Target, a DUF721 domain-containing protein from a Rhodothermaceae bacterium: MNSQRQGAPQVLGDLMDTAIDDLGVRAGVDQSRAIEVWHDIAGPIIARVTERVWVRRGKMYVELNSGTWRQELHMHRIQWRDRLNEKLGKRIINEIVFR

Starting design, a 94-residue minibinder: MAETLYEEYLRELEELREEVLSMLEEDPGEEGRDYAKDYYVVRSKRILREYGRRVEELFSGEDREELVERMKESGKRIARRVFERIREAERRSQ

Computed backbone of the complex, before any changes:
């Protein structure tokens, strides 16, 4: 454990990671980071057509309400996945499913 | 004031909990449960960080430490309730 003191935003922000681990609901620190990074790189235009985003077993599911956007994103899914993992600093997501 | 900030924080977390439980009721299957959990985790972390920032700006010393501990305790309690409901929905689907 890092012996440096943490401020209130860090201490409280880490609370959810602890709760996930304690309750065994799902391995989850990396997954919540991945979703946050996805929203950041996808931007507001894609956000407007996005209904839900979730992660299970290394796959990120992005549910869209536009067939045109679904097909556009699907065609570039490998590039999106690689960009996501690059920003995360390690390979957390092995596939993005646009549907 | 410390009590006003704490009450605001609790209201936001409780409102998020209610929203997530409603989502779970509308889609209790595996996808809905995964989405509900991820939704709660991402949004509750935003709330916790924001209120942590406000606490650090407005309070110091023992007052800050006491408030942070209260917020940690209530935040864990609310999160446990959400995750328990998701587990209940999982058991019903089996």

The site has a helical part, which includes the target's nonpolar L15, M16, I20, L23 and I35, the acidic D17 and E36, and nearby loop residues such as L12 and V25. Next to it, the target's strands present W54 among three arginines, R52, R56 and R99. The binder meets this surface mainly with its second and third helices. Every structure and binding effect described here is computed, not measured. Each step is compared with the running best, which at first is the starting design.

The first step mutates V to Y at position 42, and the predicted effect is positive. In the binder's second helix, V42 rests against the target's S32 and I35. Tyrosine gives up S32, keeps I35 and extends to E36 and H39. A long ring with a polar tip plausibly suits this partly polar stretch of helix. Y42 is carried forward.

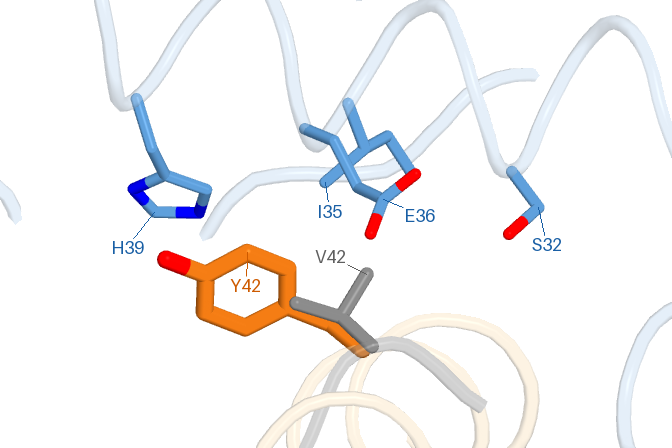
V to Y at binder position 42, with the old side chain in gray, the new one in orange and the target's S32, I35, E36 and H39 in blue. Only one of the repeated predictions is pictured each time, with dashes for its possible hydrogen bonds; the description keeps to bonds found in a majority of the models.

D to G at position 38, paired with E to D at position 65, comes out far behind in the prediction. The binder's D38 lies against the target's I35 and W54 and hydrogen bonds to the backbone of V55, whereas glycine only grazes I35. Position 65, in the third helix, has little target contact with either acid. Losing D38 is the likelier cause, especially as glycine tends to loosen helices, though the pair cannot be separated.

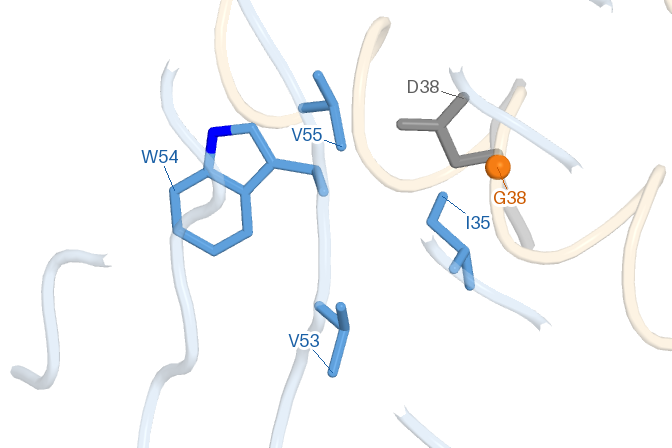
D to G at binder position 38, with the target's I35, V53, W54 and V55.

With E to K at position 30 and E to V at position 31, the binder is predicted to bind much more weakly. Originally E30 forms a salt bridge with the target's R56, while E31 bridges to R52 and R99 and leans on W54. The variant has no reliable placement on the target. Removing two negative charges and adding a positive one probably makes it a poor match for the arginines.

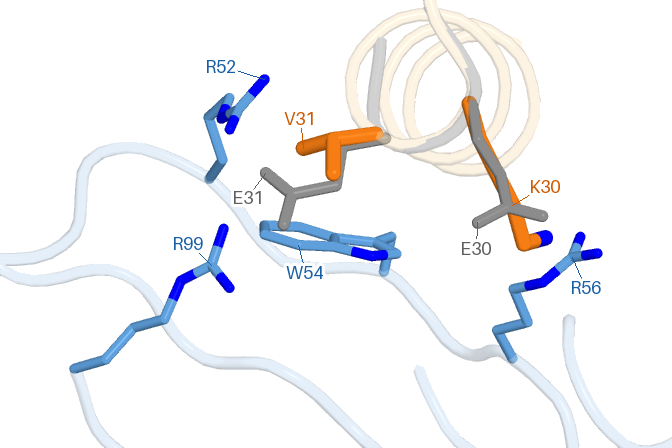
E to K at binder position 30 and E to V at 31, overlaid on the earlier design's pose, with the target's R52, W54, R56 and R99.

Mutating E to D at position 31 leaves the prediction about level. The shorter acid still touches the target's W54 and pairs with R99, but exchanges R52 for R56. With several arginines within reach, charge seems to matter more than exact length. The running best keeps E31.

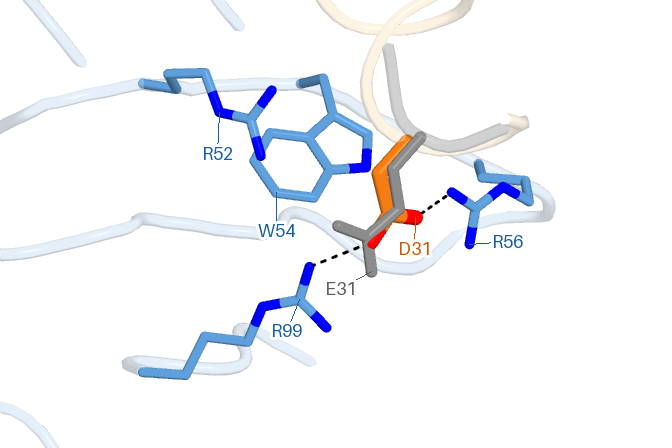
E to D at binder position 31, with the target's R52, W54, R56 and R99.

The next step combines K to R at position 37 with V to S at position 68, and it comes out ahead in the prediction. The binder's K37 touches the target's V25; arginine keeps that contact, adds A27 and hydrogen bonds to the backbone of V55. In the third helix, S68 largely lets go of the target's L12, while elsewhere the binder's E56 gains a hydrogen bond to the backbone of the target's A8. Arginine's reach and extra hydrogen-bond donors offer a plausible explanation, but neither mutation is tested alone. Both join Y42 in the running best.

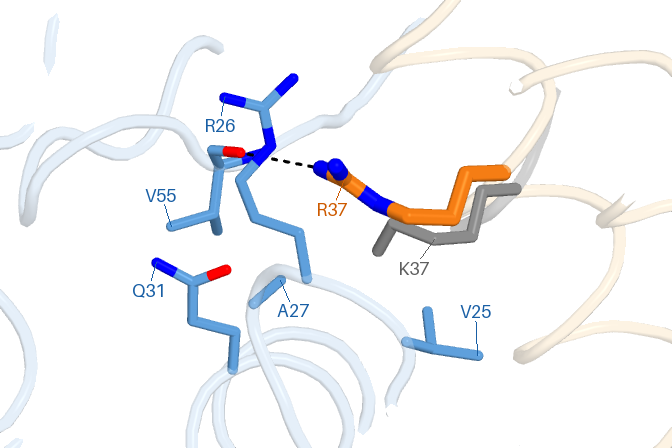
K to R at binder position 37, with the target's V25, R26, A27, Q31 and V55.

K to I at position 76 makes no appreciable difference to predicted binding. Both side chains sit against the target's L15 from the binder's third helix. The carbon stem of lysine apparently serves as well as a fully nonpolar residue, and K76 stays.

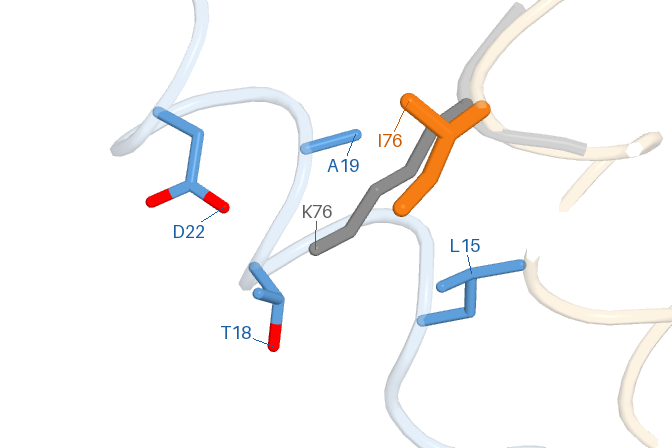
K to I at binder position 76, with the target's L15, T18, A19 and D22.

For Y to F at position 35 together with V to L at position 41, the predicted effect is strongly negative. The binder's Y35 lies against the target's R52 and W54, and V41 against M16 and I20. Both mutations look conservative, yet the model cannot settle on a binding pose. The missing hydroxyl, crowding by leucine, or both could be responsible.

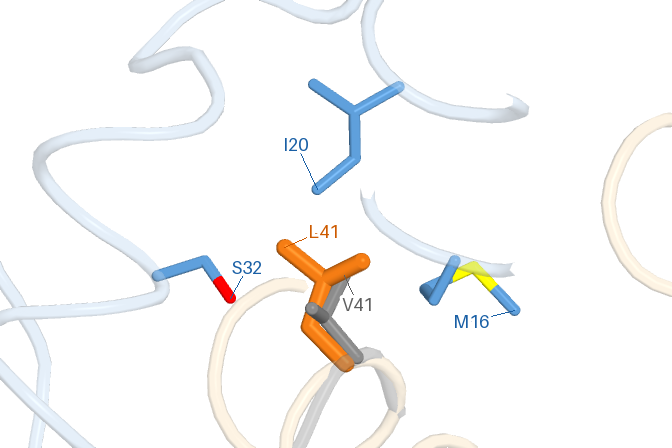
V to L at binder position 41, overlaid on the earlier design's pose, with the target's M16, I20 and S32.

On its own, Y to K at position 35 falls far behind in the prediction. No dependable pose remains, and this time a single mutation accounts for it. Lysine removes the ring that meets the target's R52 and W54 and brings a positive charge toward the arginine, either of which could disrupt the fit.

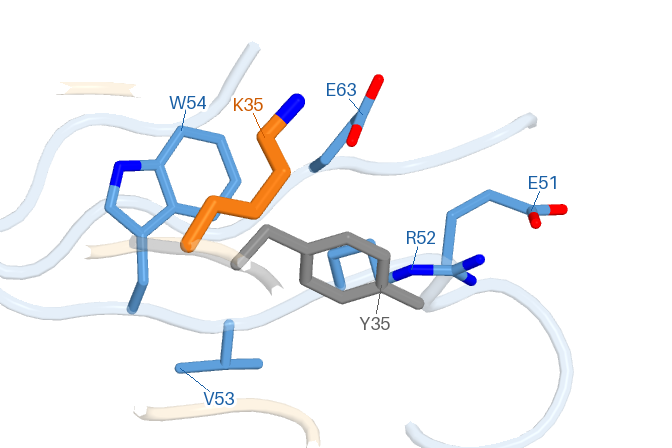
Y to K at binder position 35, with the target's E51, R52, V53, W54 and E63.

A variant with Y to E at position 35 and K to G at position 72 is predicted to bind far more weakly. Its placement is too uncertain to read contacts from. Glutamate might complement the target's R52, but it cannot supply a ring's flat surface and lies near the target's E51. Glycine also removes the side chain with which the third helix touches the target's V11, so the cost may be shared.

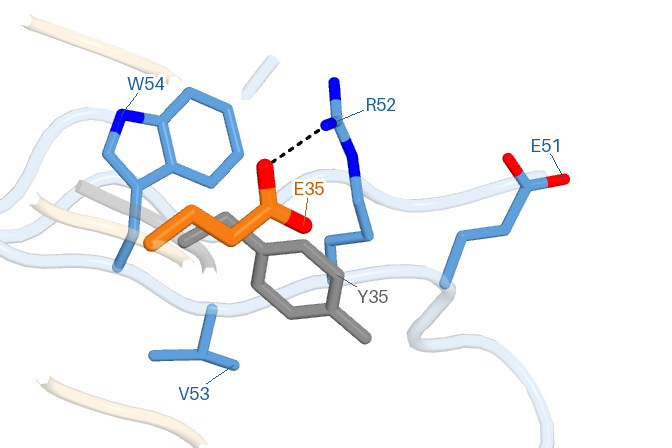
Y to E at binder position 35, with the target's E51, R52, V53 and W54.

L to F at position 48, along with E to M at position 90, has a negative predicted effect. The binder's L48 meets the target's L12 and L15, whereas phenylalanine shifts to L15 and M16. Near the end of the third helix, methionine gives up E90's salt bridge to the target's R26. The binder's K72 and A79 also lose their contacts, and its E56 loses the backbone hydrogen bond. The larger ring may unsettle nearby packing, but the lost charge pair could matter too.

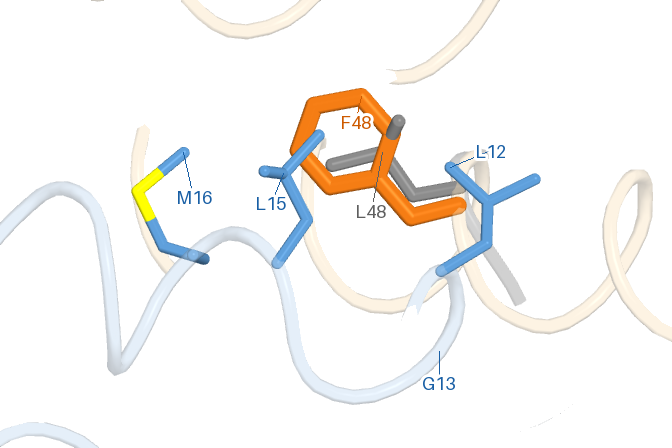
L to F at binder position 48, with the target's L12, G13, L15 and M16.

The prediction stays essentially unchanged for S to G at position 44. Either residue only brushes the target's M16, so there is probably little to lose. Packing by the binder's K45 on the target's E36, and by its A79 on M16, drops away without evident cost. S44 is retained.

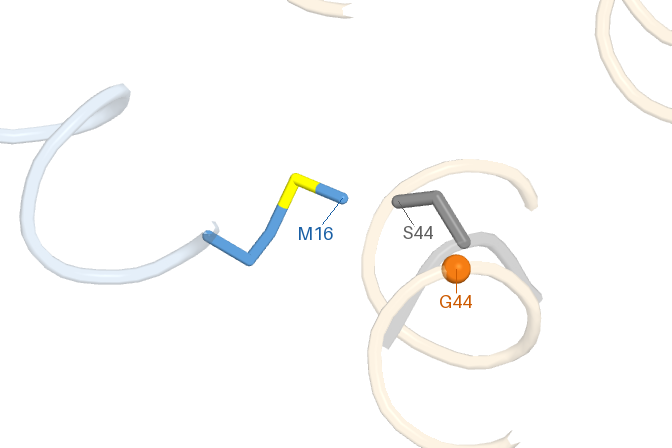
S to G at binder position 44, with the target's M16.

Changing D to T at position 38 and Y to R at position 42 puts the design well behind in the prediction, by a large margin. The variant finds no trustworthy pose. Threonine lacks the carboxylate of the residue that bonds to the target's V55 backbone, and arginine replaces the ring lying across I35, E36 and H39. Even if arginine can pair with the target's E36, that does not rescue this combination.

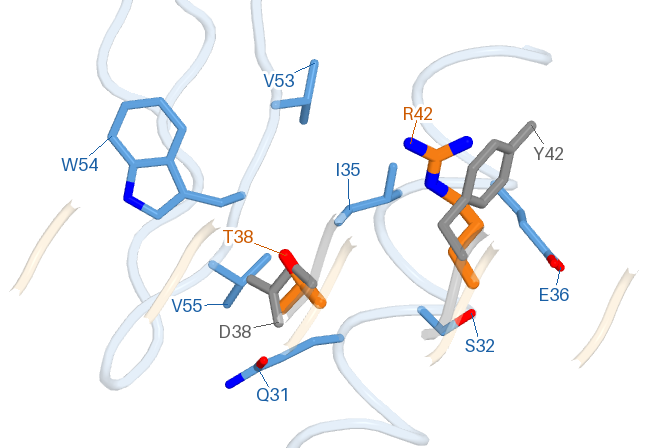
D to T at binder position 38 and Y to R at 42, with the target's Q31, S32, I35, E36, V53, W54 and V55.

When R to L at position 37 accompanies D to G at position 38, the predicted effect is heavily negative. Leucine touches the target's G28 instead of V25 and A27, and glycine only skims Q31 and I35. Both hydrogen bonds to the target's V55 backbone disappear, and the binder's K45 loses its bond to S32. This suggests that polar side chains are useful for holding the target's strand.

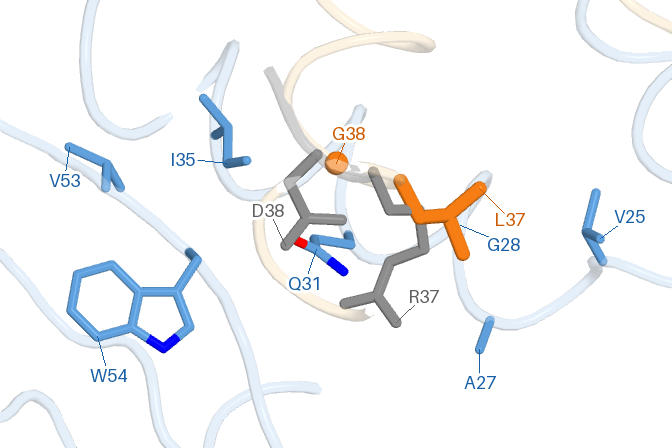
R to L at binder position 37 and D to G at 38, with the target's V25, A27, G28, Q31, I35, V53 and W54.

Y to F at position 35, now with R to S at position 64, is predicted to bind much more weakly. The pose is again unresolved. The binder's R64 has no lasting target contact, and both variants containing F35 fare poorly, so suspicion falls on the lost hydroxyl. The contacts do not explain this, since Y35 shows only packing against the target's R52 and W54, and an indirect role for R64 remains possible.

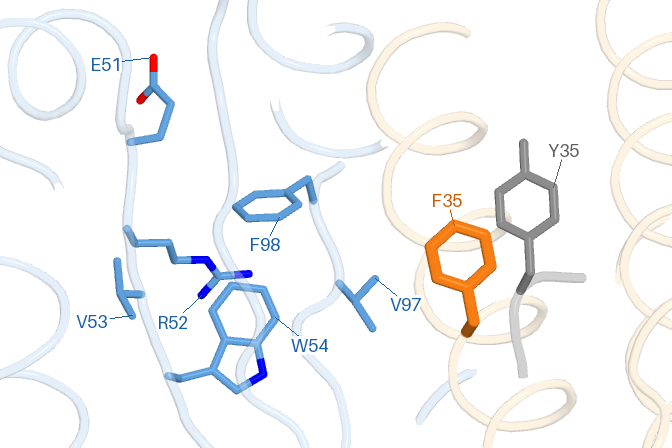
Y to F at binder position 35, with the target's E51, R52, V53, W54, V97 and F98.

The mutation K to L at position 45 comes out behind in the prediction. Lysine does several jobs here: its stem lies on the target's M16, while its amine forms salt bridges with D17 and E36 and a hydrogen bond with S32. Leucine preserves only the M16 contact. The binder's R46 picks up a salt bridge to E36, but apparently cannot replace the whole network.

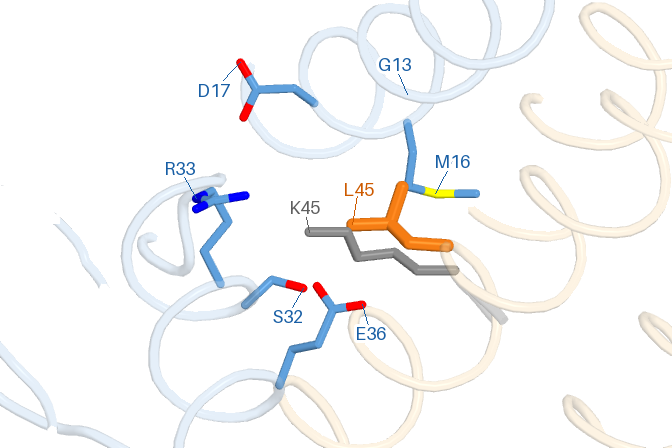
K to L at binder position 45, with the target's G13, M16, D17, S32, R33 and E36.

Predicted binding drops sharply with D to L at position 38 plus A to Q at position 79, and no convincing pose emerges. Leucine is close to aspartate in size, but its side chain cannot hydrogen bond to the target's V55. Glutamine puts a larger polar group where the binder's small A79 meets the target's M16. Either mismatch could contribute.

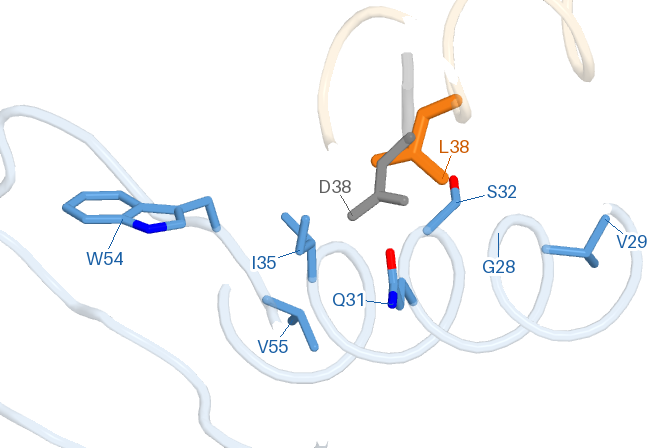
D to L at binder position 38, with the target's G28, V29, Q31, S32, I35, W54 and V55.

After D to S at position 34, the binder is predicted to bind more weakly. Serine still touches the target's W54 but loses aspartate's salt bridge to R56. The charge therefore seems useful, even with the binder's E30 available to pair with the same arginine.

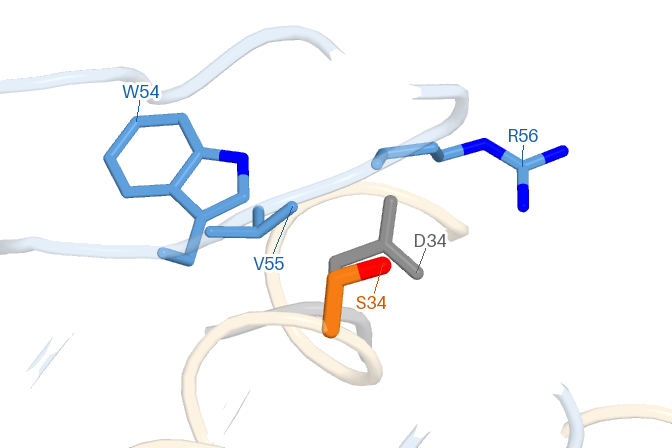
D to S at binder position 34, with the target's W54, V55 and R56.

R to Y at position 37 has a large negative predicted effect. Tyrosine keeps the contact with the target's V25 but loses A27 and the V55 backbone hydrogen bond. Farther away, the binder's K72 leaves the target's V11, and its E90 parts from R26. A rigid ring seems unable to span loop and strand as flexible arginine does.

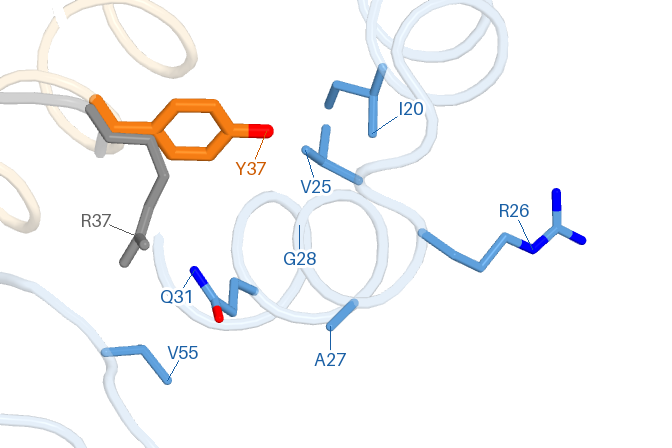
R to Y at binder position 37, with the target's I20, V25, R26, A27, G28, Q31 and V55.

The best design overall carries three mutations: K to R at position 37, V to Y at position 42 and V to S at position 68. It has a confidently modelled interface and is predicted to bind much more tightly than the start.

Final design: MAETLYEEYLRELEELREEVLSMLEEDPGEEGRDYARDYYVYRSKRILREYGRRVEELFSGEDREELSERMKESGKRIARRVFERIREAERRSQ

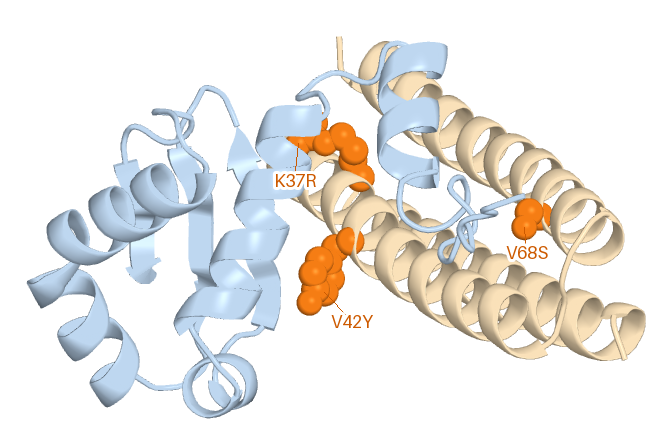
The final complex, with the target in pale blue, the binder in pale orange and the side chains that differ from the start as orange spheres.

For this target, the predictions favor a binder whose second helix carries most of the interface. They favor acids at binder positions 30, 31 and 34, facing the target's R52, R56 and R99, with either D or E acceptable at 31. They favor tyrosine at 35 against the target's R52 and W54, and R37 and D38 to hydrogen bond to the target's V55 backbone, although D38 is only ever changed alongside another residue. Against the target's helices, the preferred residues are tyrosine at 42, covering I35, E36 and H39, and lysine at 45, linking D17, S32 and E36.

The binder's V41, L48, A79 and F83 supply nonpolar packing around the target's L15 and M16, and the variants that enlarge any of the first three, always alongside another mutation, all fall behind. Positions 44 and 76 tolerate the changes tried. The predictions argue against stripping charge from the acidic cluster or position 45, putting a ring at 37, and replacing Y35 or D38, even with residues that look similar.